# Mutating a minibinder against a lactoylglutathione lyase relative

The target is a putative enzyme related to lactoylglutathione lyase, from Micrococcales.

Target sequence: MSAQISYWILYVADTARAVDFFGPVMGWTFSEPGSAGGNHVLESDPWGSIAPLPPGQEPSRAVAAAFAPDDVDAALAQVRKCGGTVVSDQSGDDFYGRWAECIDDQSTHFALFAPAAGVK

Starting binder sequence: GPEEEEAFKAFIRFLEAQVLALYEKHKSPEVDAAIQEYIKNGKKGQELWKAIQDGKLDEILEDPGFSLTKIAQFLLNLIMLIKQVAAAQ

Co-folded model of the target and the binder:
Amino acid sequence: MSAQISYWILYVADTARAVDFFGPVMGWTFSEPGSAGGNHVLESDPWGSIAPLPPGQEPSRAVAAAFAPDDVDAALAQVRKCGGTVVSDQSGDDFYGRWAECIDDQSTHFALFAPAAGVK
Amino acid sequence: GPEEEEAFKAFIRFLEAQVLALYEKHKSPEVDAAIQEYIKNGKKGQELWKAIQDGKLDEILEDPGFSLTKIAQFLLNLIMLIKQVAAAQ
Repeated sequence: MSAQISYWILYVADTARAVDFFGPVMGWTFSEPGSAGGNHVLESDPWGSIAPLPPGQEPSRAVAAAFAPDDVDAALAQVRKCGGTVVSDQSGDDFYGRWAECIDDQSTHFALFAPAAGVK
Repeated sequence: GPEEEEAFKAFIRFLEAQVLALYEKHKSPEVDAAIQEYIKNGKKGQELWKAIQDGKLDEILEDPGFSLTKIAQFLLNLIMLIKQVAAAQ
């Protein structure tokens, strides 16, 4: 038996800025900040949050999270509009689907994913 | 760099664990058929699925003939496919 994902956390430099960025990019809405300073993502399953980086830590340069917005093209447009960077976009593969690597406005690395045709 | 690559391999192993858990939880003729349909025309997909079932994905992660990003995409496709088929049952 393998462990299941129970909860995820996206660590960012400033959570208020991240709410303004990931809200339009992902179509997320958020709780008010909790006692630990993070915001829960109301749409996520499994449950997850945006949280401030621990003291003395920098954002990871590795992609640690991949999100599947309903419309990757719209999400990429929002990444650019909100001051982020689209590092790469591996579009047009019927078997593997779509994979785009992004950086938000605070050096947070993440990916956008869409599944293969016929996988929903 | 090397630290980012090892972190991404850790992400891939996490996805593999999710695939195996979902497959065991929802194992059925319908899930098996859907996976076979997905990989039917792709030798790389067939090799990846066999490696996952045989517990040999770690060997694939060190093979320069395989793209780590594509392995991650394959696993994500399997996760979504199994969930989709299971929800239809």

All structures and binding changes here are computed predictions, not laboratory measurements.

## Helix 1 and the target's N-terminus and Arg61 loop

Trial 1 makes Phe14Met + Ala21Leu in the binder, and predicted binding is essentially unchanged. Met14 gives up the contact Phe14 has with target Ile5, while Leu21 rests against target Ser2 and Gln4, which alanine only grazes. The effects may cancel. The starting design remains the baseline, the best design so far.

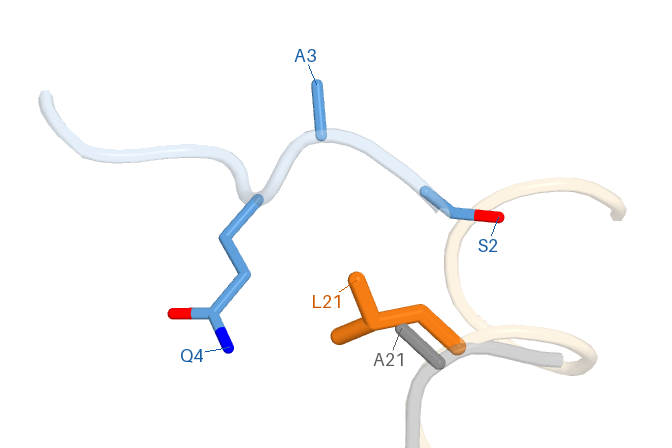
Ala21Leu beside target Ser2, Ala3 and Gln4, with the old side chain gray, the new one orange and the target's residues blue. These views use one predicted model apiece and draw its polar contacts as dashes; the text follows the consensus of the predictions, so the two can differ.

Trial 2, Glu4Trp + Lys70Leu, gives a large predicted loss. In the baseline, Glu4 forms a salt bridge with target Arg61, and Lys70 lies against target Tyr96. Tryptophan cannot supply that charge pairing, but the variant has no reliable placement on the target, so its new contacts are unknown.

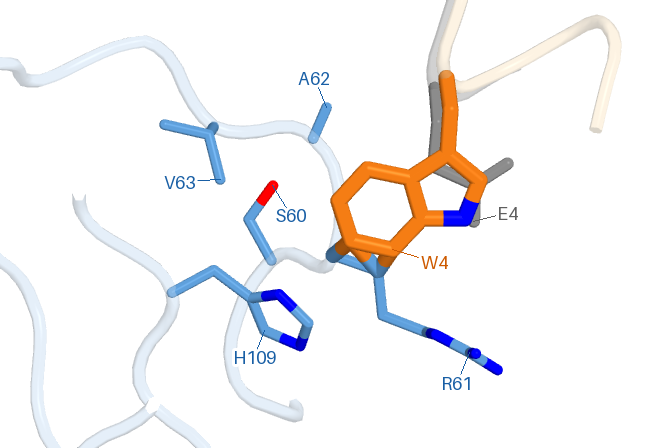
Glu4Trp near target Ser60, Arg61, Ala62 and Val63.

Trial 3 tries Phe11Tyr + Ala21Ser, for a predicted gain. Phe11 only brushes the target, whereas Tyr11 settles against target Ala64 and Ala65 and hydrogen-bonds to the Ala66 backbone. Ser21 adds hydrogen bonds to target Gln4 and the Ala3 backbone. Each mutation adds a hydroxyl, which plausibly suits exposed backbone, though their contributions cannot be separated. Both enter the baseline.

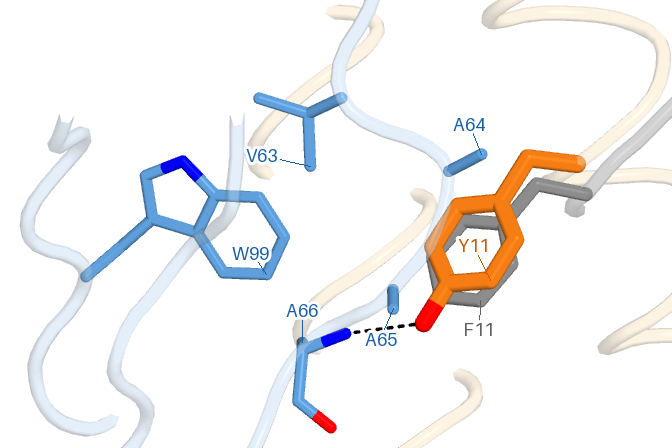
Phe11Tyr with target Ala64, Ala65, Ala66 and Trp99.

In trial 4, Glu4Asp + Glu24Ala + Lys25Pro + Ala72Val brings a large predicted loss. Asp4 keeps the salt bridge to target Arg61 and Val72 still meets target Trp99, but the nonpolar contacts at binder position 4 disappear, as do the glancing ones at 24 and 25. Proline lacks the backbone NH a helix uses, so it may distort helix 1; nearby Ser21 does lose its hydrogen bond to target Gln4.

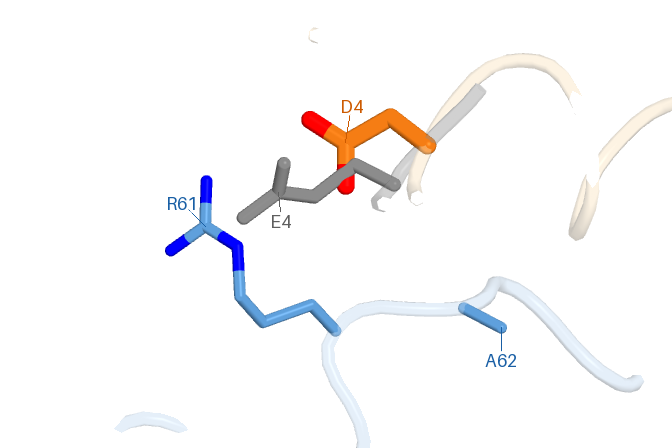
Glu4Asp beside target Arg61 and Ala62.

Trial 5 combines Glu4His + Lys25Phe + Tyr38Phe + Lys70Leu, and the predicted loss is large. No dependable complex emerges. Phe38 lacks the hydroxyl with which Tyr38 can bond to the backbone of target Phe95, and His4 lacks the negative charge that pairs with target Arg61. Lys70Leu, shared with trial 2, is another suspect.

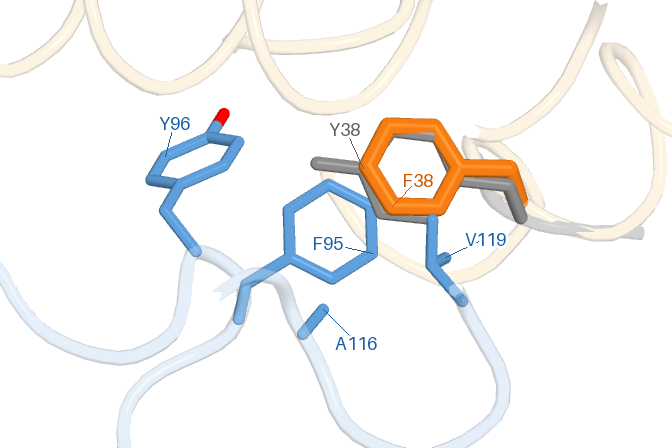
Tyr38Phe near target Phe95, Tyr96 and Val119.

Trial 6, Glu4Leu + Phe8Gln, produces a predicted loss. Leu4 still lies against target Arg61 and Ala62 but cannot form the salt bridge. Gln8 loses the hold that the Phe8 ring has on target Val63 and Trp99, probably because an amide covers that nonpolar patch poorly. Either mutation could account for the result.

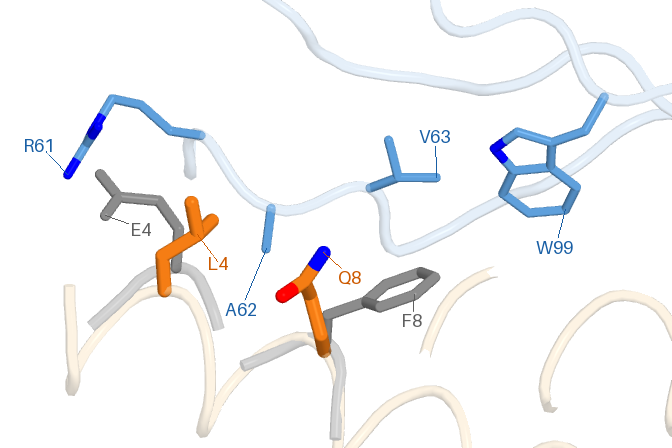
Glu4Leu + Phe8Gln with target Arg61, Ala62, Val63 and Trp99.

## Helix 5 and the target's aromatic patch and C-terminus

With Gln18Glu + Lys25Thr + Tyr38Asp + Gln73Lys, trial 7 shows a large predicted loss. The baseline's Gln73 sits among target Tyr96, Trp99 and Phe113 and hydrogen-bonds to the Tyr96 backbone, while binder Gln18 and Tyr38 touch target Ile5 and Phe95, respectively. Putting charges against these largely nonpolar groups is probably costly, although the variant's position is too uncertain to check.

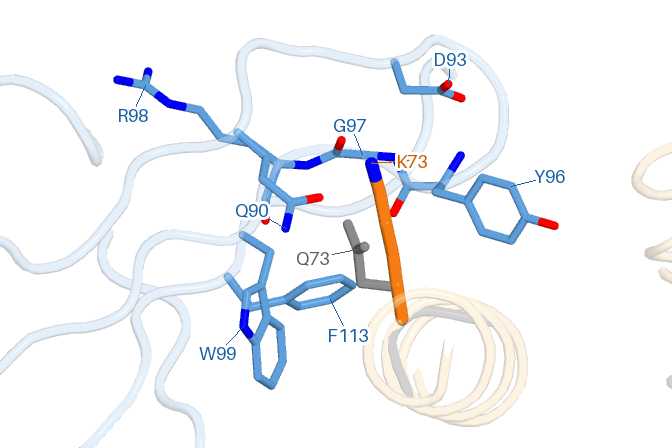
Gln73Lys near target Tyr96, Trp99 and Phe113, with the variant overlaid on the baseline's pose.

Trial 8 is Tyr11Phe + Gln18Ile + Leu76Ile + Gln84Arg, a large predicted loss. Phe11 stays against target Ala64 and Ala65 but drops the hydrogen bond to Ala66. Both isoleucines keep their predecessors' partners, and Arg84 extends its backbone hydrogen bonding from target Lys120 to Gly118 and Val119. The missing hydroxyl is a reasonable suspect, as is isoleucine's poorer fit in helices, but the contacts alone don't explain so big a drop.

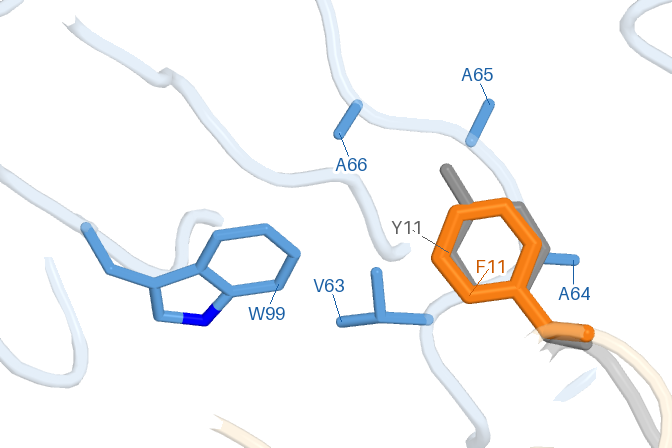
Tyr11Phe beside target Ala64, Ala65 and Ala66.

Trial 9 pairs Gly45Ala + Leu76Tyr and comes out as a large predicted loss. The binder can no longer be placed with confidence. Leu76 fits against target Trp99 and Phe113, where a bulkier, polar-tipped ring may not fit. Gly45 skims target Phe95, so an added methyl there could also interfere.

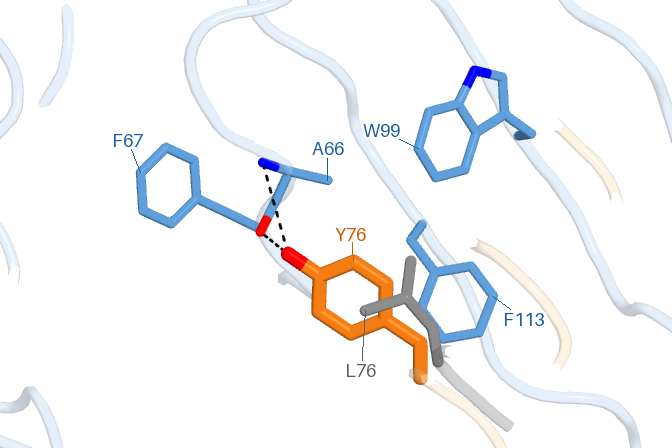
Leu76Tyr among target Ala66, Phe67, Trp99 and Phe113.

Trial 10, Gly42His + Met80Phe, gives a predicted gain. His42 reaches from a binder loop to target Phe95 and Tyr96, where glycine makes no lasting contact. Phe80 keeps methionine's contacts with target Phe113 and Pro115 and exchanges Lys120 for Ala68. The new rings plausibly cover more nonpolar surface, outweighing the lost hydrogen bond from Ser21 to target Gln4. Both mutations are carried forward.

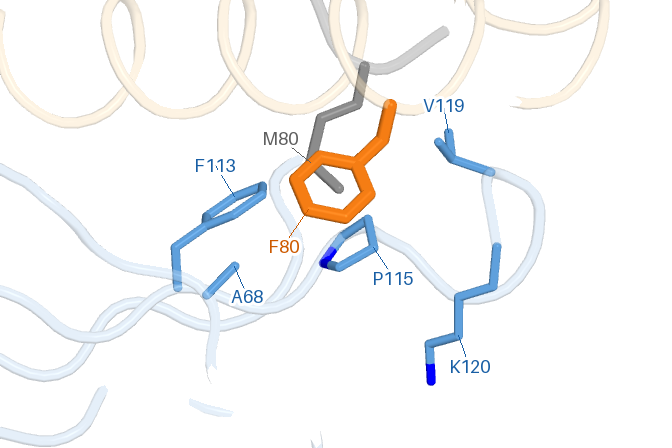
Met80Phe with target Ala68, Phe113 and Pro115.

In trial 11, Ala7Glu + Phe14Asn + Phe74Gln + Gln84Lys yields a predicted gain. Glu7 hydrogen-bonds to target Ser60 and leans on Ala62, Asn14 retains target Ile5, and Gln74 touches target Tyr96 as well as Phe95. Lys84 keeps the backbone bond to target Lys120 but not Val119. Elsewhere, binder Ser21 regains its bond to target Gln4, and binder Asn77 adds one to the target's Phe95 backbone. Better polar pairing may be responsible, though no mutation is isolated. All four join the baseline.

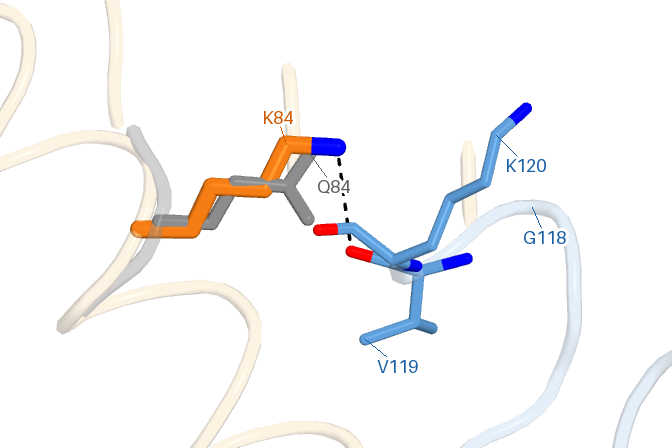
Gln84Lys beside target Gly118, Val119 and Lys120.

Trial 12 makes Gln73Ala + Phe80Tyr, and a large predicted loss follows. Ala73 still touches target Tyr96 but loses glutamine's backbone hydrogen bonds to Tyr96 and Gly97 and its contacts with Trp99 and Phe113. Tyr80 stays on target Phe113 and Pro115 but leaves Ala68. Removing the glutamine looks like the greater cost, though the added hydroxyl may contribute.

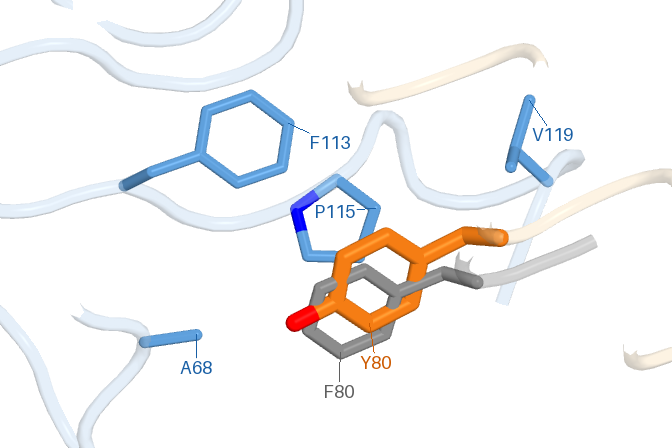
Phe80Tyr near target Ala68, Phe113 and Pro115.

For trial 13, Phe8Ser + Gln73Ala + Leu76Phe + Lys84Gln, the result is a large predicted loss. Ser8 no longer reaches target Val63 or Trp99, and binder positions 73 and 84 lose their hydrogen bonds to the target backbone. Phe76 spreads beyond target Phe113 to Ala66 and Trp99, but that wider coverage evidently does not compensate.

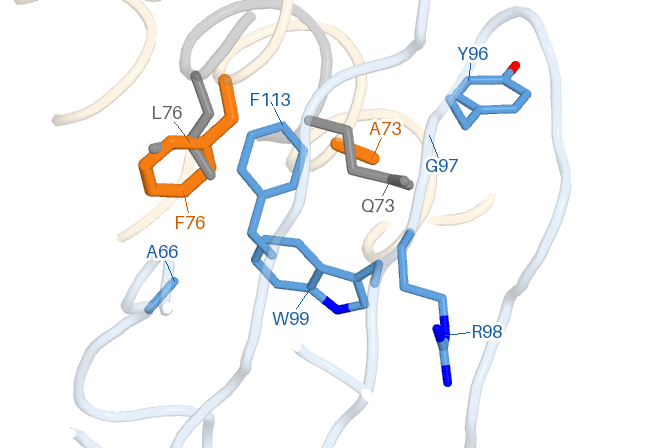
Gln73Ala + Leu76Phe with target Ala66, Tyr96, Trp99 and Phe113.

Trial 14 introduces Phe8Met + Tyr38Gly + Gln74Tyr + Phe80Leu, with a large predicted loss. It removes the binder rings facing target Val63 and Trp99 (position 8), Phe95 and Val119 (38), and Ala68, Phe113 and Pro115 (80), while adding one at 74. Weakening several patches together is a likely cause, but there is no trustworthy complex to inspect.

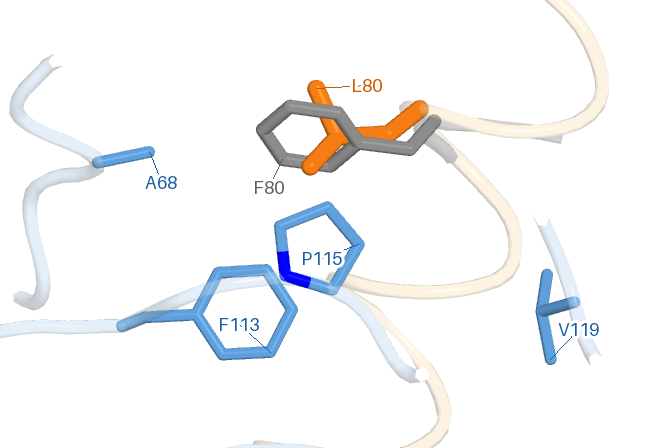
Phe80Leu near target Ala68, Phe113 and Pro115.

## Helices 1 and 5 around target Ala62 and Trp99

Trial 15, Glu7Asp + Phe8Ala + Ser21Arg + Lys83Gln, registers a large predicted loss. The shorter Asp7 loses the hydrogen bond to target Ser60, and Ala8 leaves target Val63 and Trp99. Arg21 touches target Gln4 without serine's hydrogen bond, and Gln83 gives up a marginal contact with target Asp45. The damage probably accumulates along helix 1.

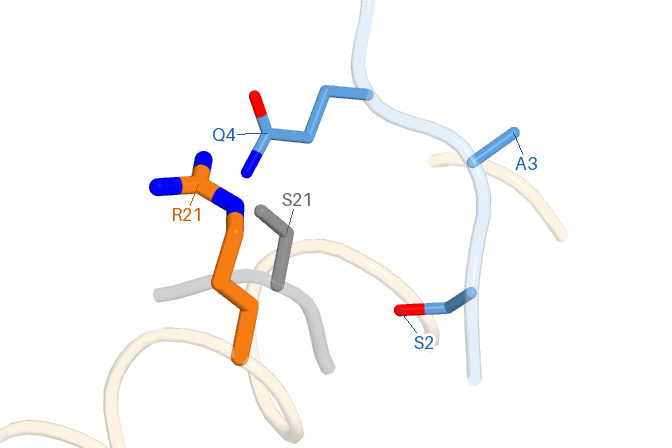
Ser21Arg beside target Ser2, Ala3 and Gln4.

Trial 16 tests Glu7Ile + Ala17Gln + His42Phe + Gln73Arg and returns a predicted loss. Ile7 trades the hydrogen bond to target Ser60 for contact with Ala64, Gln17 remains peripheral, and Phe42 adds target Tyr96. Arg73 keeps its aromatic neighbors and the backbone bond to target Gly97, but bonds to target Gln90 instead of Tyr96. This partial imitation of glutamine may be why the loss is milder than in the earlier trials that change position 73.

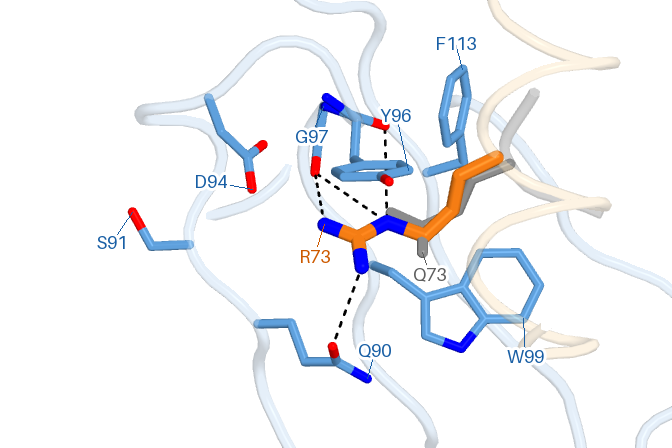
Gln73Arg with target Gln90, Tyr96, Gly97 and Trp99.

In trial 17, Gln73Val + Leu76Gln leads to a large predicted loss. Valine's side chain cannot make Gln73's hydrogen bonds, and Gln76 puts an amide where leucine meets target Phe113. Reversing the polar and nonpolar positions probably mismatches both, although the modelled arrangement is too doubtful to show how.

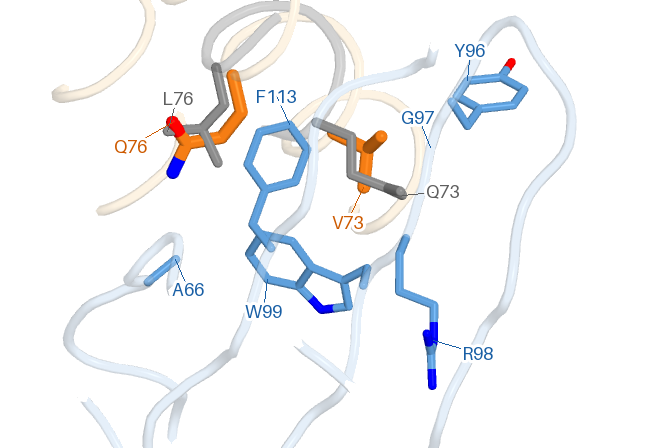
Gln73Val + Leu76Gln near target Tyr96, Gly97, Trp99 and Phe113.

Trial 18, Gln18Ala + Ala72Leu, gives a large predicted loss. Ala18 no longer reaches target Ile5, while Leu72 touches target Trp99 just as alanine does. Binder Glu4, Phe8 and Tyr11 lose contact with target Ala62, Val63 and Ala65, respectively. Helix 1 may therefore shift, through extra bulk at 72 or missing support at 18.

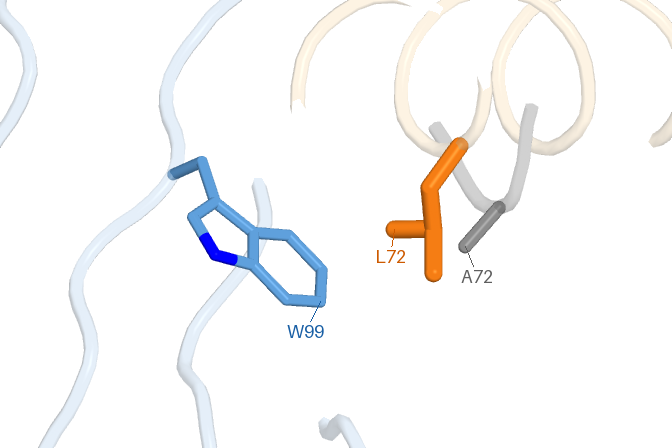
Ala72Leu beside target Trp99.

## The whole interface

The best design comes from trial 11 and carries Ala7Glu + Phe11Tyr + Phe14Asn + Ala21Ser + Gly42His + Phe74Gln + Met80Phe + Gln84Lys. It shows a large predicted gain over the start, and its interface is modelled with confidence.

Final binder sequence: GPEEEEEFKAYIRNLEAQVLSLYEKHKSPEVDAAIQEYIKNHKKGQELWKAIQDGKLDEILEDPGFSLTKIAQQLLNLIFLIKKVAAAQ

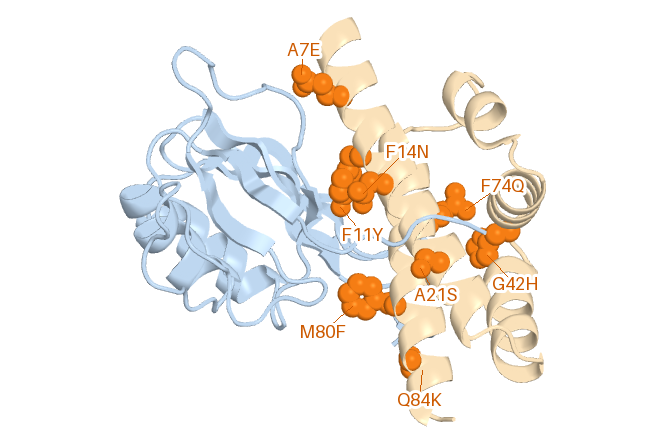
The final complex, with the target pale blue, the binder pale orange and side chains that differ from the start as orange spheres.

The predictions favor a binder that covers the target's aromatic patch while hydrogen-bonding to nearby backbone. Every trial changes several residues, so preferences at single positions are inferences.

On helix 5, they favor neutral amides at 73 and 77 for backbone bonds around target Tyr96, a small alanine at 72 against target Trp99, and leucine at 76 and phenylalanine at 80 against target Phe113. Binder Tyr38, His42 and Gln74 surround target Phe95, and Lys84 holds the backbone of the target's tail.

On helix 1, they favor glutamates at 4 and 7 beside target Arg61 and Ser60, phenylalanine at 8 for target Val63 and Trp99, and glutamine at 18 for target Ile5. Hydroxyls at binder Tyr11 and Ser21 suit target Ala66 and Gln4, respectively.

The changes to avoid are those that accompany predicted losses in the binder: replacing Gln73, Leu76 or Tyr38, removing the Phe8 ring or Glu4 charge, enlarging Ala72, and putting proline inside helix 1.